The starting design is a 63-residue minibinder that sits against a bacterial AMMECR1 domain-containing protein, touching it with a helix, several strands and the loops between them.

Target sequence: MTDAPPVLTPEQRSALLAIARRAIRERARGAQDVTPAADDPVFHTPGAAFVTITRDGELRGCIGYVDPIKPLAEAVAQCAASAATADPRFPPVTPDDLPHLRVEVSVLSPLRVIPDPTEVEVGAHGLYISQAGRHGLLLPQVATQFGWDRETFLRQACLKAGLPGDAWKRGAEIQVFTVDHFTDDLPVE

Starting binder: MNFEEELTREEIRELDKKYGLYFAFLDEEGEDYVILMSEDGKYMLDATKIDDNNFIVKFIEIQ

Modelled complex:
């Protein structure tokens, strides 16, 4: 019994990628509602996700919804549409862009409280630290990208939450999650 | 450095490049409000859309 990522089948991963691509296409052509028509029960479970759009291998938009409130398929569709047109760093995607775009989807596992900070696995876990109405989230790759050990990772998550760097020793709630990241070579259109 | 200013999309992209603001998040308040965060948690930017190219930006260095 582990805290492994949610078990998505290859077919489910492909379906989420297709949902993301369709949402981008529809939004680029002016649709406001990109709600997917998805019947798979796993897609109706609340979930958190990011969608990343690349053009020629470079970032072209990335939007996430990290609170698992929306059904997973809706979260993916909304993130994809927003990455295409609502990311303030980039002009909105146009239909002419579509053949050049690729998508990546990242699905976050449910948050799990850990009472013992030594259970944090650098490289596998993301952190969600909360205390006194403040919270902060760090993705798993941040710790490995900067070469942080466990204590540094916990400290940085506290600082991101606006908490003292040692709050994880002083009663802050520590939650962990994992990320299932997937893509294919298919253009948005 | 902390500020609140009206910035263009291009100026936000330059801040992204300068400070490494890789992650964008939606709030429950919809697409007109986006939060950008550096990977190390040192910098936060929120952007509220005014029009197609202009945003009210709050930039915060987190100590």
């Amino acid at each position: 019994m582990t805290d492994a990522p949610p078990v998505l089948t290859p077919e489910q991963r492909s379906a989420l990628l297709a949902i993301a691509r369709r949402a981008i296409r529809e939004r680029a052509r002016g649709a406001q509602d990109v709600t997917p028509a998805a019947d798979d029960p796993v897609f109706h479970t609340p979930g958190a996700a990011f969608v990343t759009i690349t053009r020629d291998g470079e970032l072209r938009g990335c939007i996430g919804y990290v609170d698992p409130i929306k059904p997973l398929a809706e979260a993916v569709a909304q993130c994809a549409a927003s990455a295409a047109t609502a990311d303030p760093r980039f002009p909105p995607v146009t239909p002419d862009d579509l053949p050049h775009l690729r998508v990546e989807v990242s699905v976050l596992s449910p948050l799990r409280v850990i009472p013992d900070p030594t259970e944090v696995e650098v490289g596998a876990h993301g952190l969600y630290i909360s205390q006194a109405g403040r919270h902060g989230l760090l993705l798993p790759q941040v710790a490995t990208q900067f070469g942080w050990d466990r204590e540094t990772f916990l400290r940085q998550a506290c600082l991101k939450a606006g908490l003292p760097g040692d709050a994880w020793k002083r009663g802050a709630e520590i939650q962990v999650f994992t990320v299932d990241h997937f893509t294919d070579d298919l253009p948005v259109e | 450095m902390n500020f609140e200013e009206e910035l263009t999309r291009e100026e936000i992209r330059e801040l992204d490049k300068k400070y490494g603001l890789y992650f964008a998040f939606l709030d429950e308040e919809g697409e007109d409000y986006v939060i950008l965060m550096s990977e190390d948690g040192k910098y936060m930017l929120d952007a509220t859309k005014i029009d197609d190219n202009n945003f009210i930006v709050k930039f915060i260095e987190i100590q």

The binder's Ala24 and Leu26 form backbone hydrogen bonds with target Gly64, while its first helix and nearby strands surround the target loop from Pro88 to Phe90. All structures here are computed, as is every verdict on whether binding improves, weakens or holds; nothing is measured. Each candidate is made from the template, meaning the best design so far, and compared with it.

What does serine do in place of Phe25, a binder strand residue resting against target Phe50 and Val66? The candidate is predicted to bind more weakly. Ser25 finds no lasting contact, and binder Tyr22 and Glu39 lose hydrogen bonds to the target. A small polar side chain probably covers this hydrophobic patch poorly.

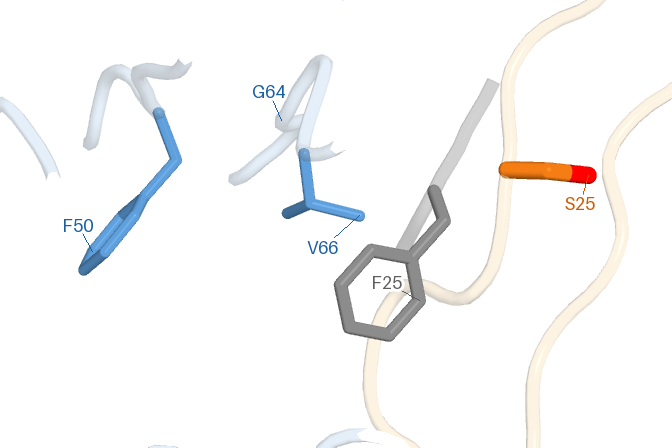
Serine in place of Phe25 near target Phe50, Gly64 and Val66, with the old side chain gray, the new one orange and target residues blue. Throughout, dashed lines are the polar contacts of just the one model drawn; the description keeps to bonds found in a majority of the models.

How about valine in place of both Arg13 and Glu28? The helix arginine lies against target Arg89 and Phe90, and the loop glutamate sits near the similarly charged target Asp67. Predicted affinity is lower. Val13 keeps only Arg89, Val28 grazes target Tyr65 and Ile69, and binder Asp16 loses its salt bridge to Arg89. The losses along the helix may outweigh any relief from charge repulsion.

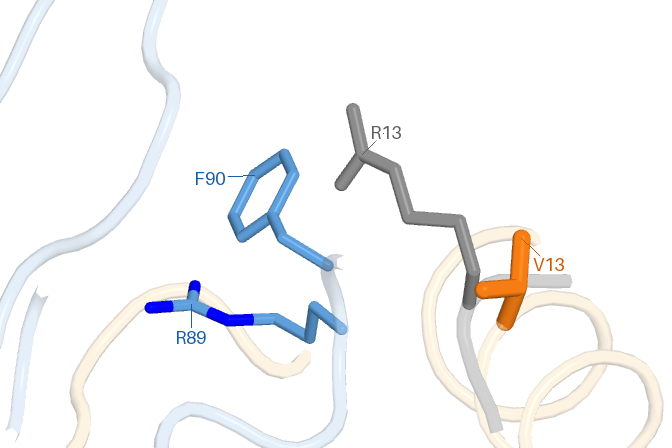
Valine in place of Arg13, with target Arg89 and Phe90.

What follows from glutamine in place of Leu21 and threonine in place of Phe23? The loop leucine's backbone hydrogen-bonds to target Arg89, and the strand phenylalanine touches target Leu139. The calculation disfavors the pair. Thr23 hydrogen-bonds to target Gln145 and Gln21 makes only glancing contacts. The binder shifts, losing the bond between its Ala24 and target Gly64, which plausibly contributes to the decline.

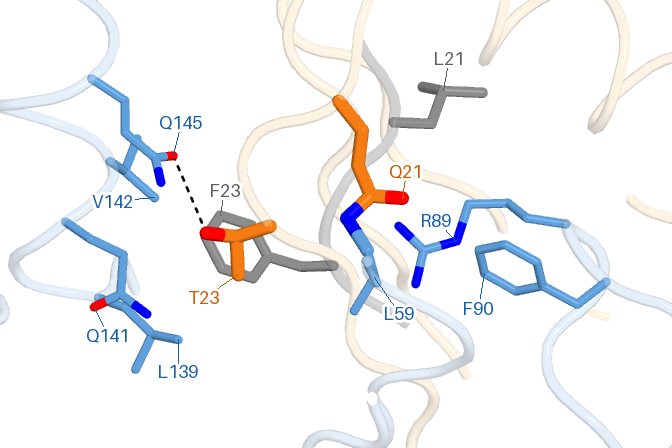
Threonine in place of Phe23 and glutamine in place of Leu21, with target residues including Arg89, Leu139 and Gln145.

Does it matter if isoleucine stands in place of Val34, which meets target Pro88 from the binder's third strand? This candidate is predicted to bind more tightly and becomes the template. Ile34 keeps Pro88 and also reaches target Ile63, while binder Arg9 gains contact with target Pro88 and Pro92. The extra carbon likely fills a small hydrophobic gap.

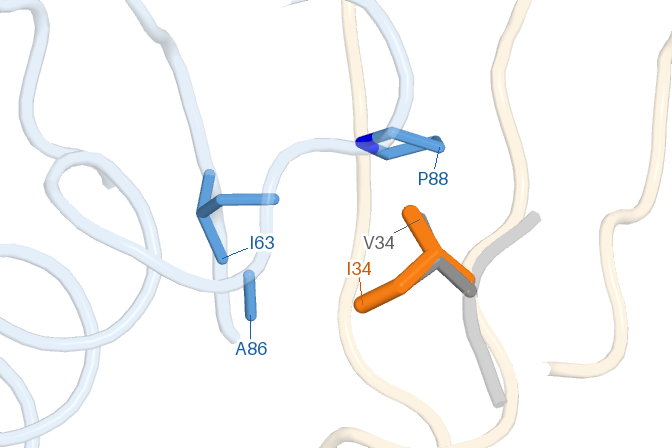
Isoleucine in place of Val34, with target Ile63, Ala86 and Pro88.

What about tyrosine in place of Asp16, with aspartate in place of Glu39? Asp16, on the helix, forms a salt bridge with target Arg89. Glu39, in a loop, touches target Val142 and Phe146 and hydrogen-bonds to Gln145. The calculation favors this candidate, and both replacements carry forward. Tyr16 spreads across target Leu59, Arg89 and Phe90, binder Arg13 gains a hydrogen bond to the Arg89 backbone, and Asp39 retains only Phe146. The ring's broader coverage may repay the lost salt bridge, though neither replacement is tested alone.

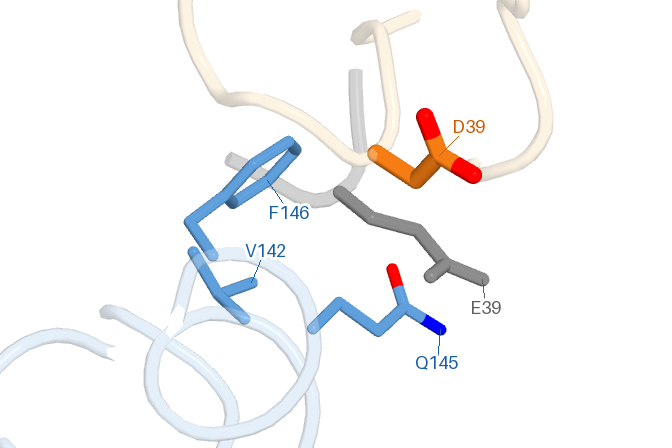
Aspartate in place of Glu39, with target Val142, Gln145 and Phe146.

How does the binder fare with glutamate in place of Phe23 and arginine in place of Glu31? In this template, Phe23 touches target Leu139, Gln141 and Val142. The loop residue Glu31 forms a salt bridge with target Arg27, hydrogen-bonds to Ser82 and touches Ala86. Binding is predicted to be weaker. Glu23 pairs with target Lys160, but Arg31 has no stable partner and the binder's helix loses contacts. Reversing the charge that faces Arg27 is a likely cost.

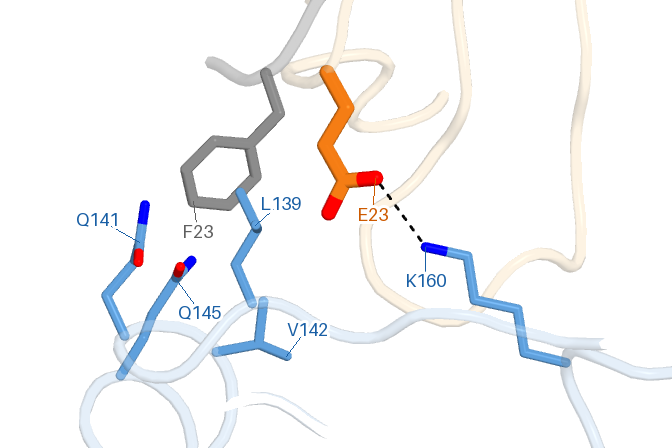
Glutamate in place of Phe23, with target Leu139, Gln141, Val142, Gln145 and Lys160.

What happens with isoleucine in place of Tyr22 and glutamate in place of Leu36? The loop tyrosine touches target Leu59 and bonds through its backbone to target Arg89, which the strand leucine also contacts. Predicted affinity is far lower. The calculation cannot place the binder reliably, so there are no trustworthy new contacts to explain the drop.

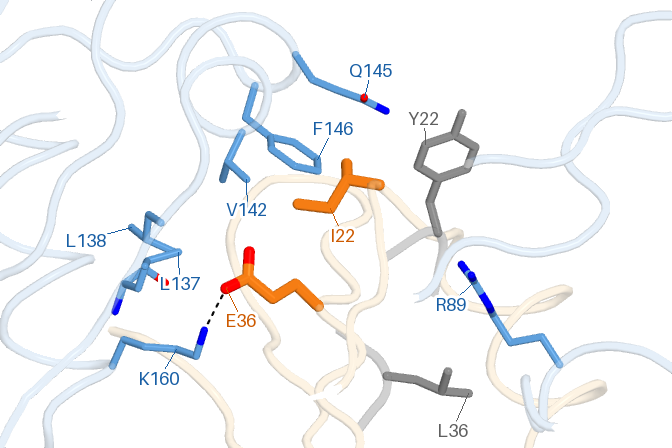
Isoleucine in place of Tyr22 and glutamate in place of Leu36, with target residues including Arg89, Leu137 and Lys160.

And tryptophan in place of Phe25, with arginine in place of Met37? Phe25 lies against target Phe50, Val66 and Leu139, and Met37, on the third strand, against target Lys160. The pair is disfavored by the calculation. Trp25 touches only target Gly64, and Arg37 keeps the Lys160 contact but brings positive charges together. An oversized ring, repulsion or both could be responsible.

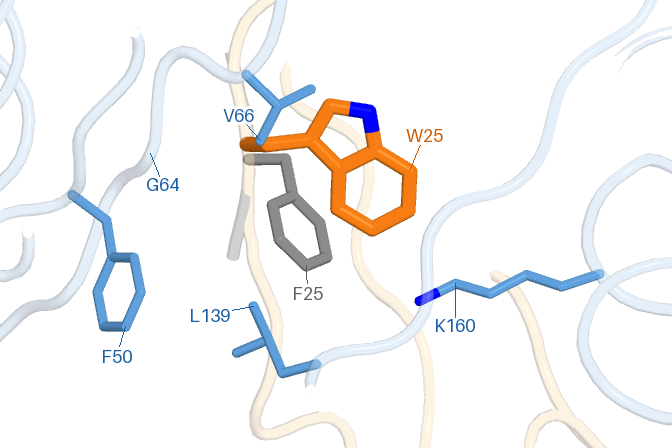
Tryptophan in place of Phe25, with target Phe50, Gly64, Val66, Leu139 and Lys160.

What comes of methionine in place of Ala24, the strand residue whose backbone pairs with target Gly64? The candidate is predicted to bind much more weakly. No dependable bound arrangement emerges. One inference is that the closely paired backbones leave too little room for a long side chain.

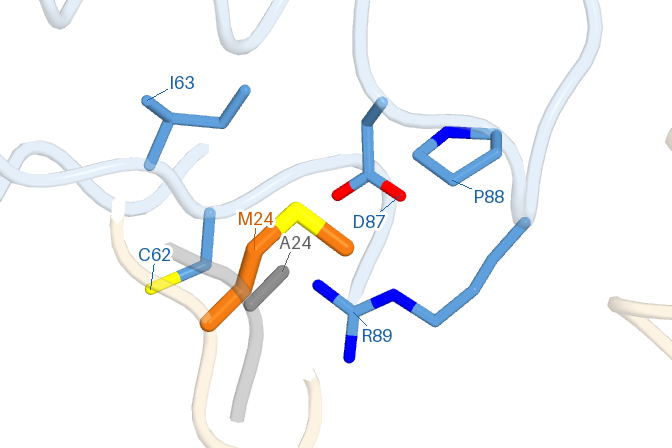
Methionine in place of Ala24, with target Cys62, Ile63, Asp87, Pro88 and Arg89.

How does methionine do in place of Leu26, the loop residue that also bonds to target Gly64 and touches Ile63, Tyr65 and Gln78? Predicted affinity is essentially unchanged, and the template keeps leucine. Met26 preserves those interactions and adds target Cys79 and Ser82. Either hydrophobic side chain seems adequate, and the added contacts bring no evident benefit.

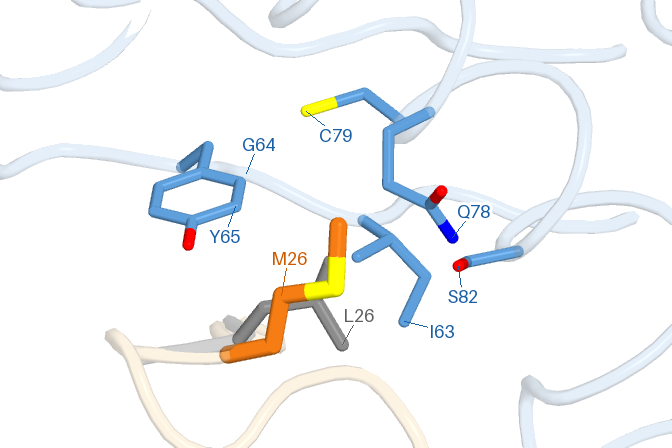
Methionine in place of Leu26, with target Ile63, Gly64, Tyr65, Gln78, Cys79 and Ser82.

What if glutamine goes in place of that same Leu26, and glutamate in place of Leu21, whose backbone bonds to target Arg89? The calculation strongly disfavors this candidate. Gln26 holds target Ile63 and Gly64 but loses Tyr65 and Gln78, and Glu21 hydrogen-bonds to target Gln145. The binder moves, and its helix loses hydrogen bonds to the target loop. Making both leucines polar may remove surface that helps seat it.

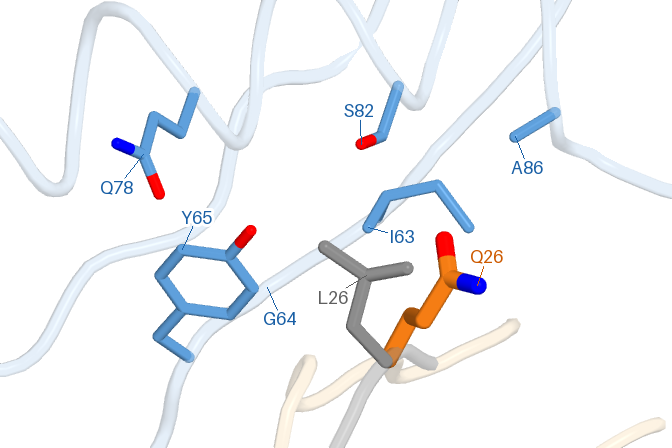
Glutamine in place of Leu26, with target Ile63, Gly64, Tyr65, Gln78, Ser82 and Ala86.

What is the effect of lysine in place of Tyr16 and glutamine in place of Asp27? The tyrosine covers target Leu59, Arg89 and Phe90, while the loop aspartate only brushes target Tyr65 and Asp67. Predicted affinity is much lower. Lys16 retains just Arg89, Gln27 skims Tyr65, and binder Arg13 loses its Phe90 contact and its bond to the Arg89 backbone. Trading a ring for a positive charge beside Arg89 is the likelier cause, though it is not isolated.

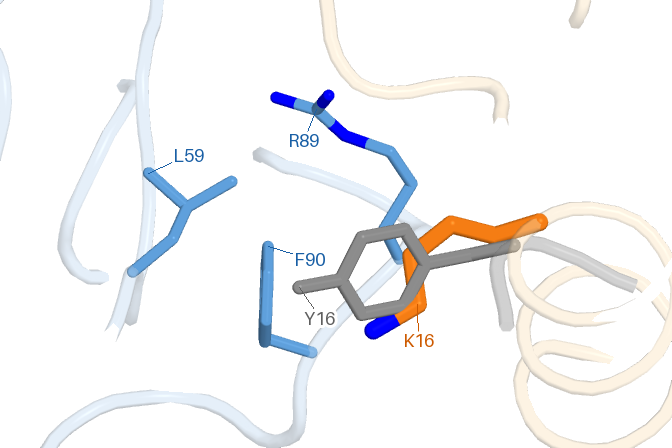
Lysine in place of Tyr16, with target Leu59, Arg89 and Phe90.

How about glutamine in place of Arg13 and phenylalanine in place of Asp40? Arg13 lies along target Arg89 and Phe90 and bonds to the Arg89 backbone, and the loop residue Asp40 touches target Phe146. This candidate is predicted to bind far more weakly. Gln13 keeps its neighbors without the hydrogen bond, and Phe40 finds no consistent contact. The binder repositions and its Ala24 unpairs from target Gly64, suggesting that one or both original residues help align it.

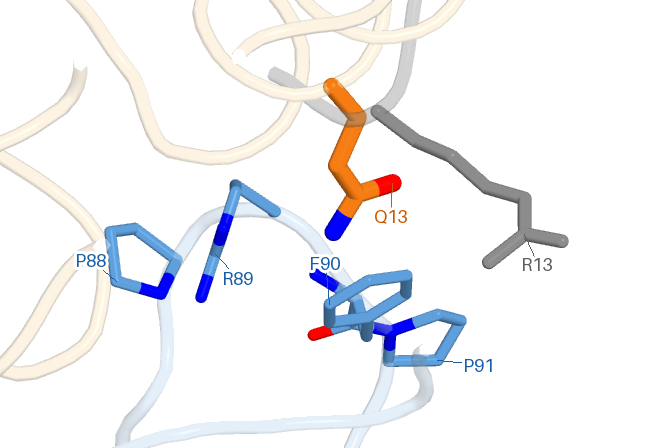
Glutamine in place of Arg13, with target Pro88, Arg89, Phe90 and Pro91.

What does alanine do in place of Phe23, whose ring meets target Leu139, Gln141 and Val142? The candidate is predicted to bind about as tightly, and the template retains phenylalanine. Ala23 only grazes target Arg89 and Lys160, while binder Asp39 picks up target Val142 and binder Asp40 picks up target Trp148. The ring appears dispensable, perhaps because that loop compensates.

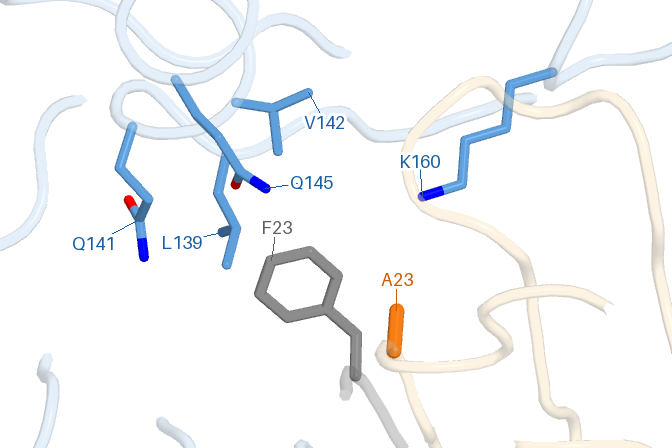
Alanine in place of Phe23, with target Leu139, Gln141, Val142, Gln145 and Lys160.

What results from valine in place of Phe25 and tryptophan in place of Met37? Phe25 contacts target Phe50, Val66 and Leu139, and Met37 contacts target Lys160. Predicted affinity is higher, and both replacements enter the template. Val25 nestles against target Phe50, Gly64 and Val66, Trp37 lies against Lys160, and binder Asp40 gains target Trp148. Valine suits a strand and stays hydrophobic, while an aromatic face can attract lysine's positive charge, so either could contribute.

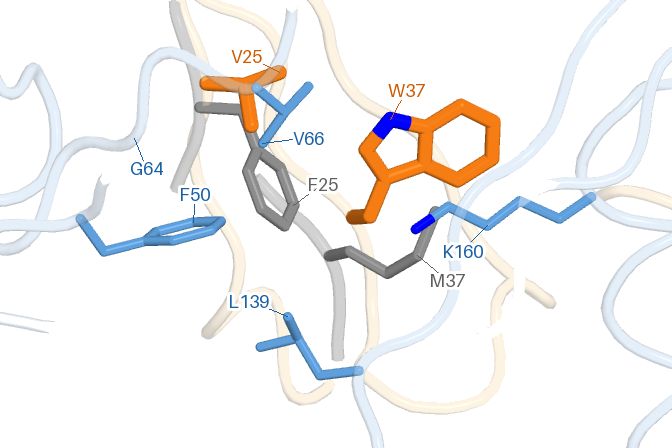
Valine in place of Phe25 and tryptophan in place of Met37, with target Phe50, Gly64, Val66, Leu139 and Lys160.

That candidate is the best overall. It carries Tyr16, Val25, Ile34, Trp37 and Asp39, has a confidently modelled interface, and is predicted to bind far more tightly than the starting design.

Final binder: MNFEEELTREEIRELYKKYGLYFAVLDEEGEDYIILWSDDGKYMLDATKIDDNNFIVKFIEIQ

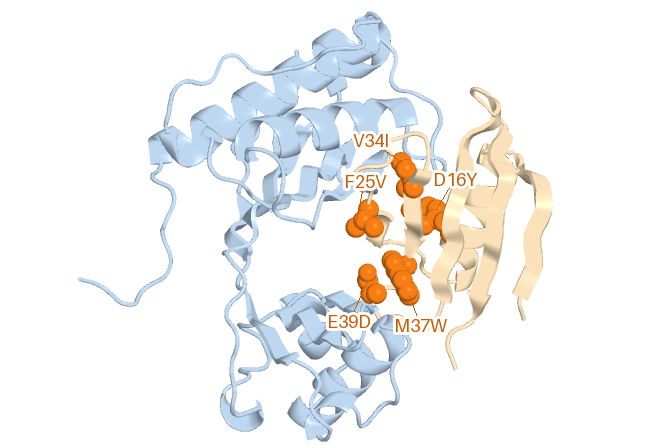
The final complex, with the target pale blue, the binder pale orange and side chains that differ from the start as orange spheres.

The predictions favor a binder that pairs its backbone with target Gly64 while enclosing the target loop from Pro88 to Phe90. Along the paired segment, they favor a small alanine at binder position 24, a hydrophobic residue such as valine or phenylalanine at 25, and leucine or methionine at 26. Position 23 can do without its ring. Around the target loop, the favored binder uses Arg9 and Arg13 to hydrogen-bond to the backbone, an aromatic Tyr16 to cover target Arg89 and Phe90, and Ile34 to span target Ile63 and Pro88. Farther out, it sets an acidic Glu31 opposite target Arg27 and an uncharged Trp37 against target Lys160.

The clearest things to avoid are a long side chain at binder position 24 and a small polar one at 25. With less certainty, because the replacements come in pairs, the predictions also discourage shortening Arg13, placing positive charge at 16, 31 or 37, using tryptophan at 25 or isoleucine at 22, and making the leucines at 21, 26 or 36 polar.